User: How does this antibody Fv sit on its target, an antitoxin VbhA domain-containing protein from Hyphomicrobiales?

Target: MASTLEKARISDAEMKKRRRLVNSADHSNAMEGLKRDPATDHIFKAFIRGEIEATDIVPMLKEFRAANG

Starting design: VH: EVQLVESGGDLVKPGGSLKLSCAASGFTKNILMESWVRQTPDKRLEWVATISYGGRLIYYPDTVKGRFTISRDNAKNTLYLQMSSLKSEDTAMYYCTRSDYTREDTRYAMDYWGQGTSVTVSS VL: NIMMTQSPSSLAVSAGEKVTMNCKSSQSLFDDFHGKELLAWYQQKPGQSPKLLIYWASNRYSGVPDRFTGSGSGTDFTLTISSVQTEDLAVYYCHQSDGMPPNTFGGGTKLEIK

Structure prediction before any mutation:
Amino acid sequence: MASTLEKARISDAEMKKRRRLVNSADHSNAMEGLKRDPATDHIFKAFIRGEIEATDIVPMLKEFRAANG
Amino acid sequence: EVQLVESGGDLVKPGGSLKLSCAASGFTKNILMESWVRQTPDKRLEWVATISYGGRLIYYPDTVKGRFTISRDNAKNTLYLQMSSLKSEDTAMYYCTRSDYTREDTRYAMDYWGQGTSVTVSS
Amino acid sequence: NIMMTQSPSSLAVSAGEKVTMNCKSSQSLFDDFHGKELLAWYQQKPGQSPKLLIYWASNRYSGVPDRFTGSGSGTDFTLTISSVQTEDLAVYYCHQSDGMPPNTFGGGTKLEIK
């Protein structure tokens, strides 16, 4: 049987959980006057869709910012 | 502004391979995503591939998945499309496009288009 | 998988007339992550590549004349040219994308000037 790496999708329940995690982080940041950079939204959408994992987010943010200066 | 120039279009037989290039004119801005879009002879536009800046997110429609590979050489500021197992349905003008985020957020629209390179797949 | 349907497929008008063309999607294009309608319009003049005209359904791209107006929400969108000029001869395409699949263009509306 193919592993998760061979399957491109995660369950709807997991996608909803990931969306709630991102919303919760956004809410906590907003309470402190912080706003997520909209230019990085595609990274968080990919996480929600199961295309990357949580451990990929920080490296991808660093790569994106380094590549664009 | 940014200028995108495609090259590598040719006449090829079904089953053949071809590699397209898209050179930006040496300028780098806050690039969000780069894509290939093709225009078939009936003038329909079809998205073919997208790569995020940084290269970690790559997307294809089912019509080309497994046959086409998008890639980027950051040192050369050049986008590529490697095409294999070409079919007559792949005959089109191929445009490279670029989405920027320097306009304060993400539009996901294609701010820049090249002039196109022509691919004909015919026996 | 989003279908994008443009109407009419073609039309011809005299310079100075008002033109309205439509784009319908099979699903809502409102993206609550961005709070925007992720719908764009492109203009392709004969012999040229497409150019971005409108983004977020109603925002004119830099350099686009104010006679071009985009409107609509959800699944129904309209491009209006308030007083058509001879240089507006083109095919107009609507397009939906949020950077990931689906990524779909409409079939186009060809505008001719009598």
């Amino acid at each position: 049987m193919a592993s998760t790496l061979e399957k491109a999708r995660i369950s709807d329940a997991e996608m909803k959980k990931r969306r709630r995690l991102v919303n919760s982080a956004d809410h906590s940041n907003a309470m402190e006057g912080l706003k997520r950079d909209p230019a990085t939204d595609h990274i968080f959408k990919a996480f929600i869709r199961g295309e990357i994992e949580a451990t990929d987010i920080v490296p991808m943010l660093k790569e994106f910012r380094a590549a664009n200066g | 502004e940014v200028q995108l120039v495609e090259s590598g279009g040719d006449l090829v037989k079904p089953g053949g391979s071809l590699k397209l290039s898209c050179a930006a004119s040496g300028f780098t801005k806050n690039i969000l995503m780069e894509s290939w879009v093709r225009q078939t002879p009936d003038k329909r536009l079809e998205w073919v591939a997208t790569i995020s800046y940084g290269g970690r997110l790559i997307y294809y429609p089912d019509t080309v998945k497994g046959r086409f590979t998008i890639s980027r050489d950051n040192a050369k500021n050049t986008l590529y499309l490697q095409m294999s197992s070409l079919k007559s349905e792949d005959t089109a003008m191929y445009y490279c496009t670029r989405s920027d985020y320097t306009r304060e957020d993400t539009r996901y629209a294609m701010d820049y288009w090249g002039q196109g390179t022509s691919v004909t797949v015919s026996s | 998988n989003i279908m994008m349907t443009q109407s009419p497929s073609s039309l011809a008008v005299s310079a100075g007339e008002k033109v309205t063309m439509n784009c319908k999607s099979s699903q809502s294009l409102f993206d609550d992550f961005h709070g925007k309608e992720l719908l764009a319009w492109y203009q392709q003049k004969p012999g040229q590549s497409p150019k971005l005209l409108i983004y977020w359904a109603s925002n004119r791209y830099s350099g686009v004349p104010d006679r071009f107006t985009g409107s609509g929400s959800g699944t129904d969108f309209t491009l209006t040219i308030s007083s058509v000029q001879t240089e507006d001869l083109a095919v107009y395409y609507c397009h939906q994308s949020d950077g990931m699949p689906p990524n779909t263009f409409g079939g186009g509306t060809k505008l001719e000037i009598k």

Advisor: The structures and binding effects here are computed predictions, not measurements. Numbering is sequential along each chain. Binder residues are marked VH or VL, and unmarked ones are the target's.

VL Phe33 nestles among Arg19, Val22, Arg36, Asp41, Lys45 and Ile48. VL Asp31 and VL Asp98 form salt bridges with Lys45, as VL Asp32 does with Arg19. VH covers His42, Met60, Phe64 and Asn68, largely with hydrophobic side chains, and reaches Glu51 and Glu63.

User: What does VH R56T do?

Advisor: The arginine lies against Met60 and forms a salt bridge with Glu63. Predicted binding is unchanged, so the edit is dropped. Threonine still touches both, suggesting the charge is dispensable.

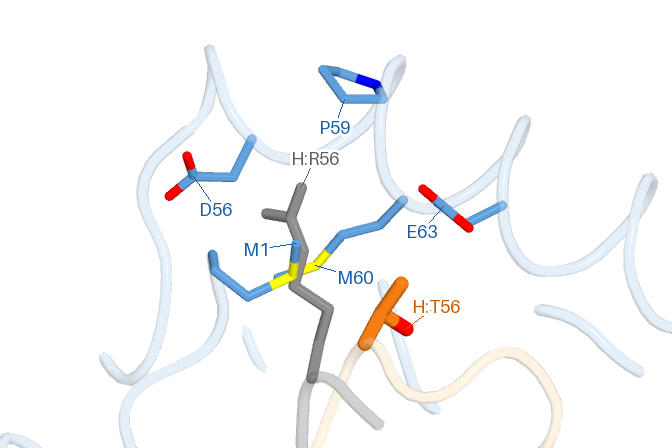
VH R56T, old side chain gray and new orange, with target residues including Met60 and Glu63 in blue. Only one of the repeated predictions is pictured each time, with dashes for its possible hydrogen bonds; the text counts only contacts that most of the models share.

User: And VH M33F?

Advisor: The methionine rests on His42. This mutant ranks better and becomes the working design. Phenylalanine has no steady target contact here, so the contacts leave the gain unexplained.

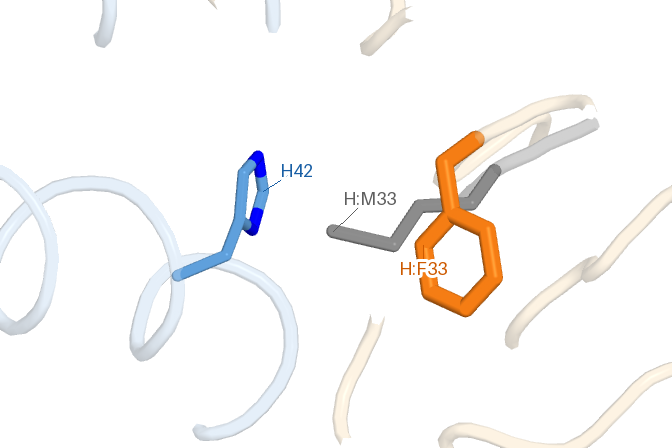
VH M33F beside target His42.

User: What about VL H34K?

Advisor: The histidine leans on Asp41. Predicted binding is improved, and the edit is kept. Lysine forms a salt bridge with Asp41 and a hydrogen bond to the Pro38 backbone, though VL Phe33 leaves Val22. A long, positive side chain probably suits this acidic spot.

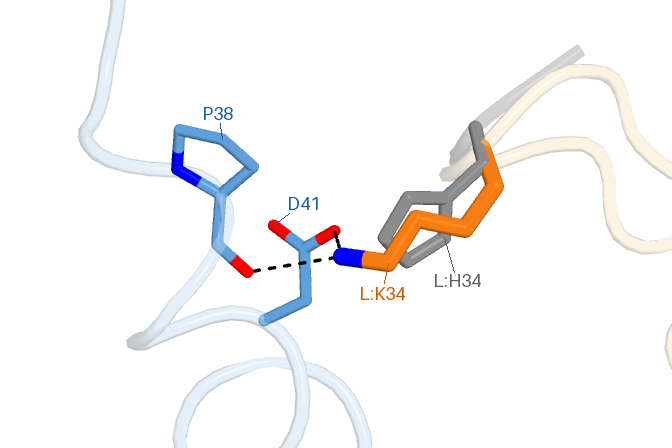
VL H34K with target Pro38 and Asp41.

User: How does VH K29S fare?

Advisor: The lysine only grazes Asn68. The mutant ranks about level with the working design and is set aside. Serine grazes Asn68 too, as might be expected of a peripheral position.

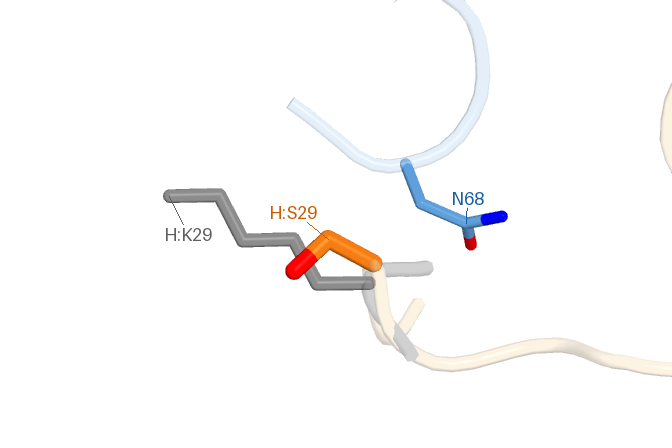
VH K29S near target Asn68.

User: What about VH Y53A with VH T106V?

Advisor: The tyrosine contacts Ala67 and Asn68, and the threonine contacts Ala39. The pair ranks better, and both join the working design. Alanine sits against Phe64, while valine covers Pro38 and Ala39. Compact nonpolar groups may fit these surfaces more closely, but neither edit can be credited alone.

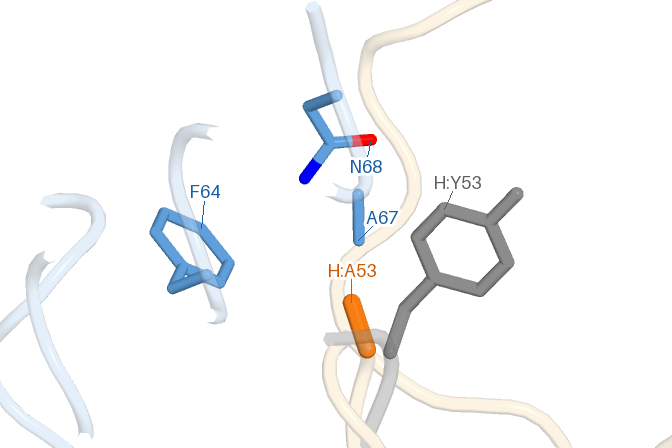
VH Y53A with target Phe64, Ala67 and Asn68.

User: And VL D98S?

Advisor: The aspartate pairs with Lys45. Predicted binding holds steady, and aspartate stays. Serine only brushes Lys45, VH Leu32 gains His42, and VL Lys34 loses its Pro38 hydrogen bond. VL Asp31 may be partner enough for Lys45.

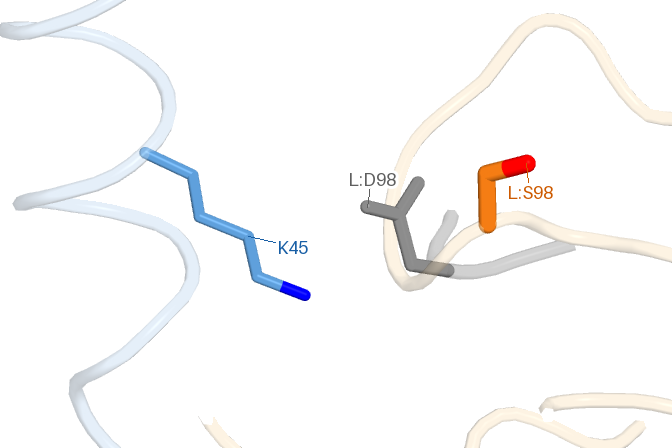
VL D98S beside target Lys45.

User: What happens with VH I31V plus VH E104D?

Advisor: The isoleucine makes a backbone hydrogen bond to Asn68, and the glutamate has no stable target contact. The ranking is much the same, so neither is kept. Valine preserves the bond, which plausibly needs no particular side chain, and aspartate remains unengaged.

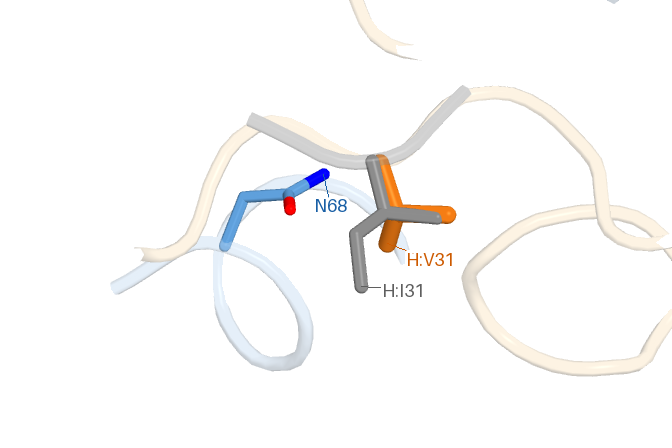
VH I31V beside target Asn68.

User: And VL L38A?

Advisor: The leucine skims Lys45. With predicted binding unchanged, the working design stands. Alanine loses that touch, VL Phe33 gains Phe44, and VL Asp98 trades its Lys45 salt bridge for a backbone hydrogen bond. The leucine seems to add little.

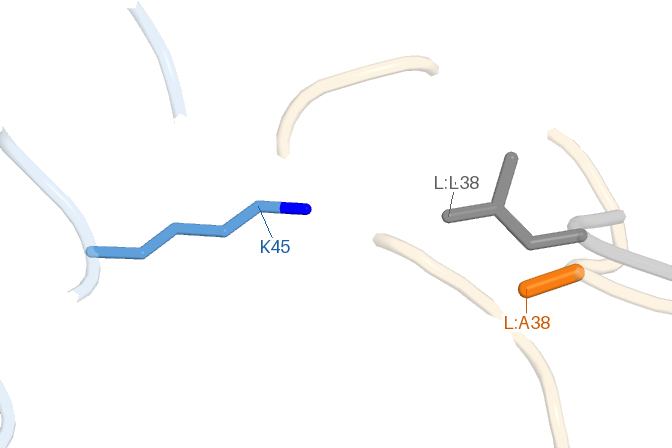
VL L38A near target Lys45.

User: How about VH K29F with VH I31V?

Advisor: The lysine lightly touches Asn68 and Gly69, and the isoleucine has its backbone bond to Asn68. Predicted binding is sharply reduced, and the pair is discarded. Phenylalanine finds no steady contact, and valine touches Asn68 without the bond. VH Ala53 loses Phe64 and VL Lys34 loses Pro38, although VH Arg103 gains Asp37 and VL Phe33 gains Phe44. Since valine was tolerated earlier, the phenylalanine or the combination may distort the loop.

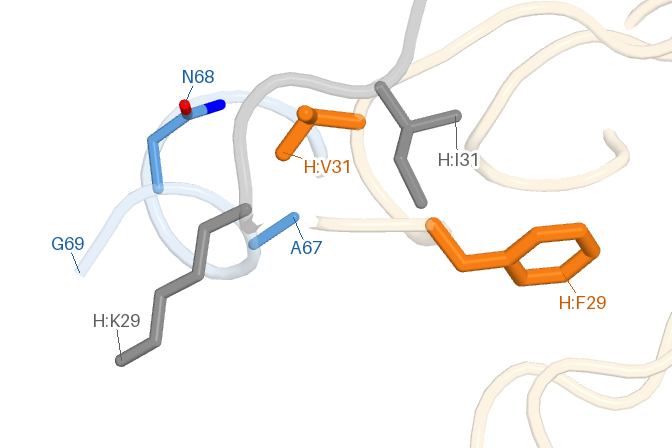
VH K29F and VH I31V with target Ala67, Asn68 and Gly69.

User: And VH I31V with VL N103T?

Advisor: The isoleucine bonds to Asn68, while the asparagine has no consistent target partner. This mutant ranks about the same and is not adopted. Valine keeps the bond, threonine stays unengaged, and VH Leu32 gains His42. VL Lys34 loses its bonds to Pro38 and Asp41, and VL Asp98 its salt bridge. Why those losses cost so little is unclear.

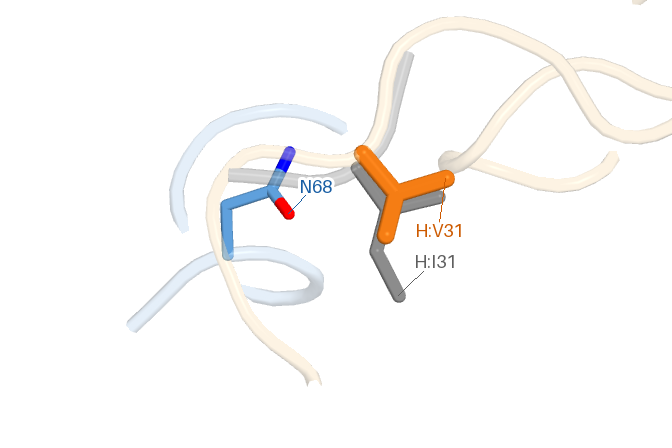
VH I31V with target Asn68.

User: What about VH I31V with VH D111E?

Advisor: The isoleucine again bonds to Asn68, and the aspartate makes no lasting target contact. Predicted binding is unchanged, and neither carries forward. The bond survives, glutamate finds no partner, and VH Tyr101 picks up Asn68. Both edits are probably too conservative to matter.

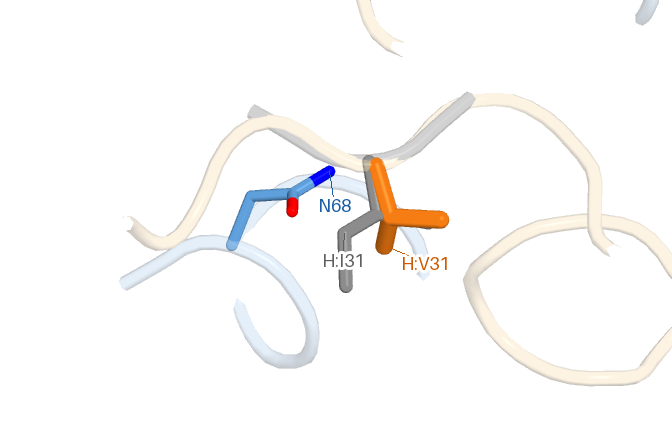
VH I31V next to target Asn68.

User: What does VH Y101F do?

Advisor: The tyrosine lies against Ala39 and Phe64. The ranking hardly moves, so tyrosine remains. Phenylalanine keeps both contacts, suggesting the hydroxyl is unnecessary.

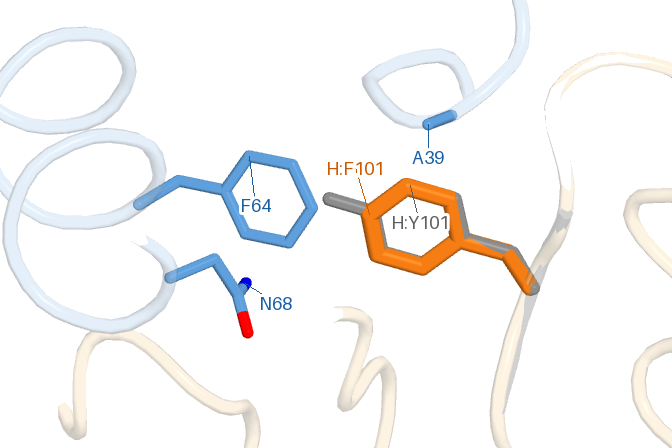
VH Y101F with target Ala39, Phe64 and Asn68.

User: And VH E104D with VL S97D?

Advisor: Neither original residue steadily contacts the target. Predicted binding stays level, and both edits are left out. Neither aspartate engages the target, which likely explains it, though VL Asp98 swaps its Lys45 salt bridge for a backbone hydrogen bond.

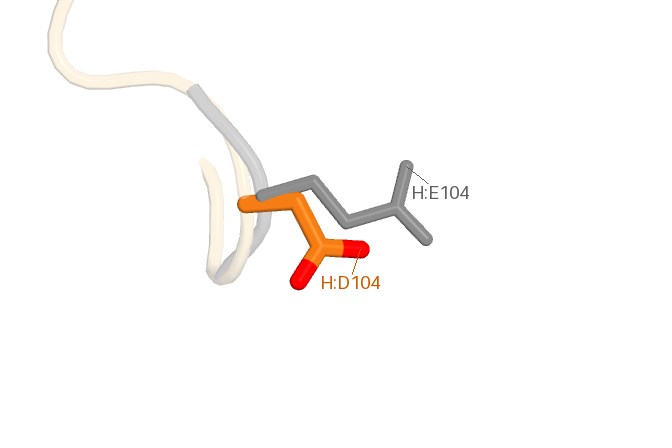
VH E104D, with no target residue close enough to draw.

User: How does VH A53P with VH Y59M fare?

Advisor: The alanine touches Phe64, and the tyrosine rests on Leu5 and Glu51, hydrogen-bonding to the latter. The mutant ranks far worse and is dropped. Proline merely skims Phe64 and its neighbours, and methionine keeps only the packing against Glu51. VH Leu57 loses Ala46 and Met60, and VL Phe33 loses Arg36. Proline may bend the loop, and methionine lacks the ring and hydroxyl, so either could be responsible.

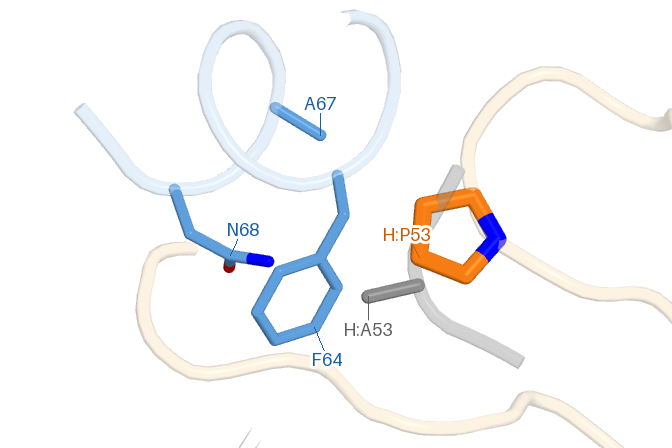
VH A53P with target Phe64, Ala67 and Asn68.

User: What about VH Y108I?

Advisor: The tyrosine brushes Asp41, His42 and Lys45. Predicted binding is unaffected, and the working design stays. Isoleucine makes no steady contact, so those light touches appear expendable.

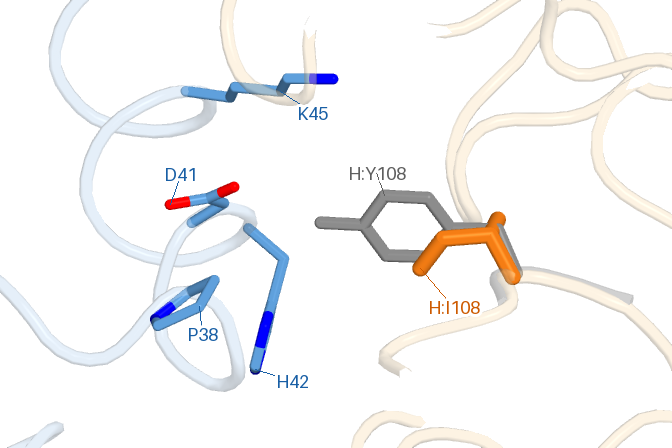
VH Y108I with target Pro38, Asp41, His42 and Lys45.

User: And VH Y101P with VH Y108W?

Advisor: VH Tyr101 covers Ala39 and Phe64, while VH Tyr108 grazes Asp41, His42 and Lys45. Predicted binding is greatly reduced, so neither is kept. Proline loses hold of the target, although tryptophan meets His42 and VH Arg103 pairs with Asp37. Losing the VH Tyr101 ring is a plausible cause, but the tryptophan could contribute.

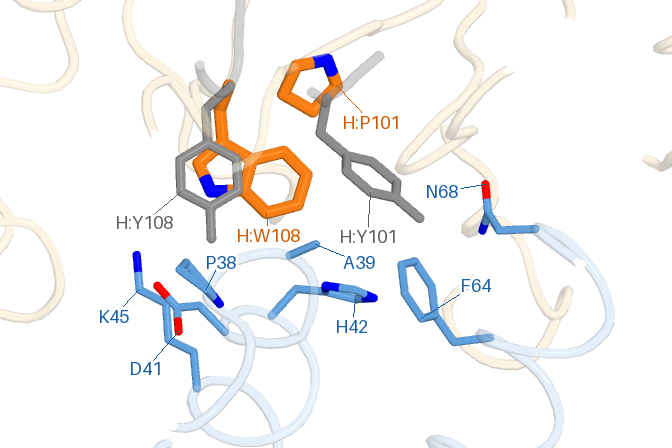
VH Y101P and VH Y108W with target residues including Ala39, His42 and Phe64.

User: What happens with VH Y59Q plus VL D32E?

Advisor: The tyrosine contacts Leu5 and both touches and hydrogen-bonds to Glu51, and the aspartate pairs with Arg19. This mutant ranks far worse and is set aside. Glutamine and glutamate preserve those polar bonds, but the ring's packing disappears, and VL Asp98 again exchanges its salt bridge for a backbone bond. The lost packing may be the cost, though the edits are not separated.

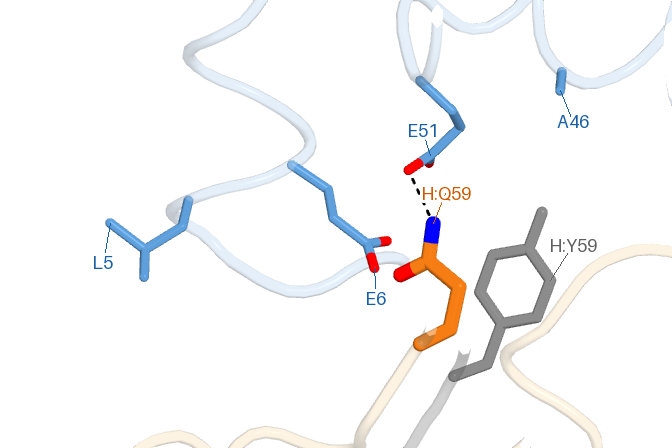
VH Y59Q with target Leu5, Glu6, Ala46 and Glu51.

User: And VH Y101R?

Advisor: The tyrosine sits on Ala39 and Phe64. Predicted binding is reduced, so tyrosine stays. Arginine keeps Ala39 and gains a salt bridge with Asp37, which apparently cannot make up for losing Phe64.

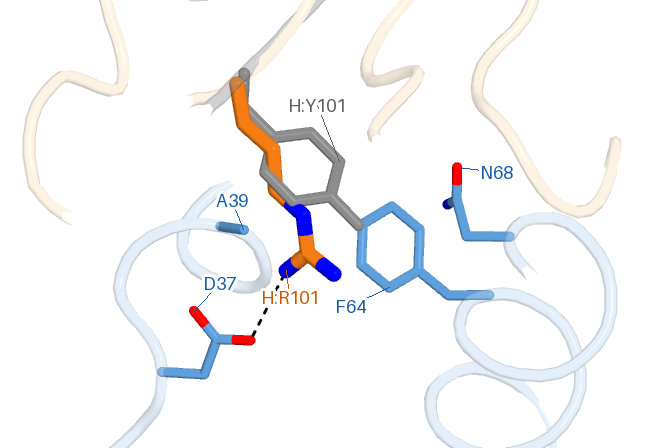
VH Y101R with target Asp37, Ala39, Phe64 and Asn68.

User: Which design is best overall?

Advisor: The one carrying VH M33F, VH Y53A, VH T106V and VL H34K. It ranks far better than the start, with moderate confidence in its predicted interface. In this model, VH Phe33 does rest on His42.

Final design: VH: EVQLVESGGDLVKPGGSLKLSCAASGFTKNILFESWVRQTPDKRLEWVATISAGGRLIYYPDTVKGRFTISRDNAKNTLYLQMSSLKSEDTAMYYCTRSDYTREDVRYAMDYWGQGTSVTVSS VL: NIMMTQSPSSLAVSAGEKVTMNCKSSQSLFDDFKGKELLAWYQQKPGQSPKLLIYWASNRYSGVPDRFTGSGSGTDFTLTISSVQTEDLAVYYCHQSDGMPPNTFGGGTKLEIK

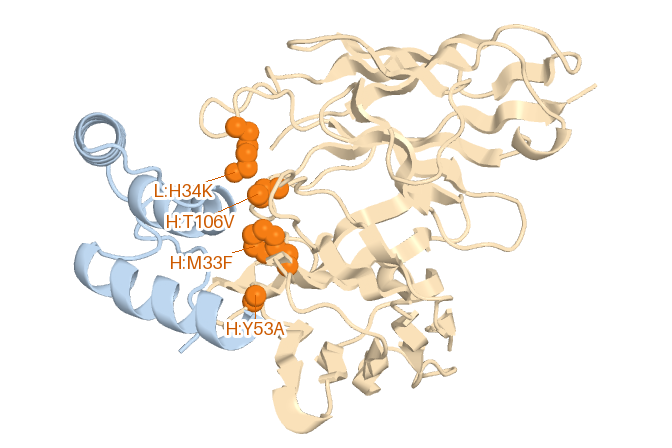
The final complex, target pale blue and binder pale orange, with side chains that differ from the start as orange spheres.

User: What does this target want from a binder?

Advisor: The predictions favor an aromatic ring at VH 101 against Ala39 and Phe64, phenylalanine at VH 33 near His42, and lysine at VL 34 facing Asp41. They favor alanine at VH 53 and valine at VH 106 as a pair, and probably tyrosine at VH 59 against Leu5 and Glu51. VL Phe33 and the acidic residues facing Arg19 and Lys45 also carry the modelled interface, though the charge at VL 98 appears optional, as does that at VH 56.

They disfavor arginine at VH 101 and, with the caveat that these came in paired edits, proline at VH 53 or VH 101, phenylalanine at VH 29, and methionine or glutamine at VH 59. Preserving aromatic packing seems to matter more for predicted binding than keeping every salt bridge.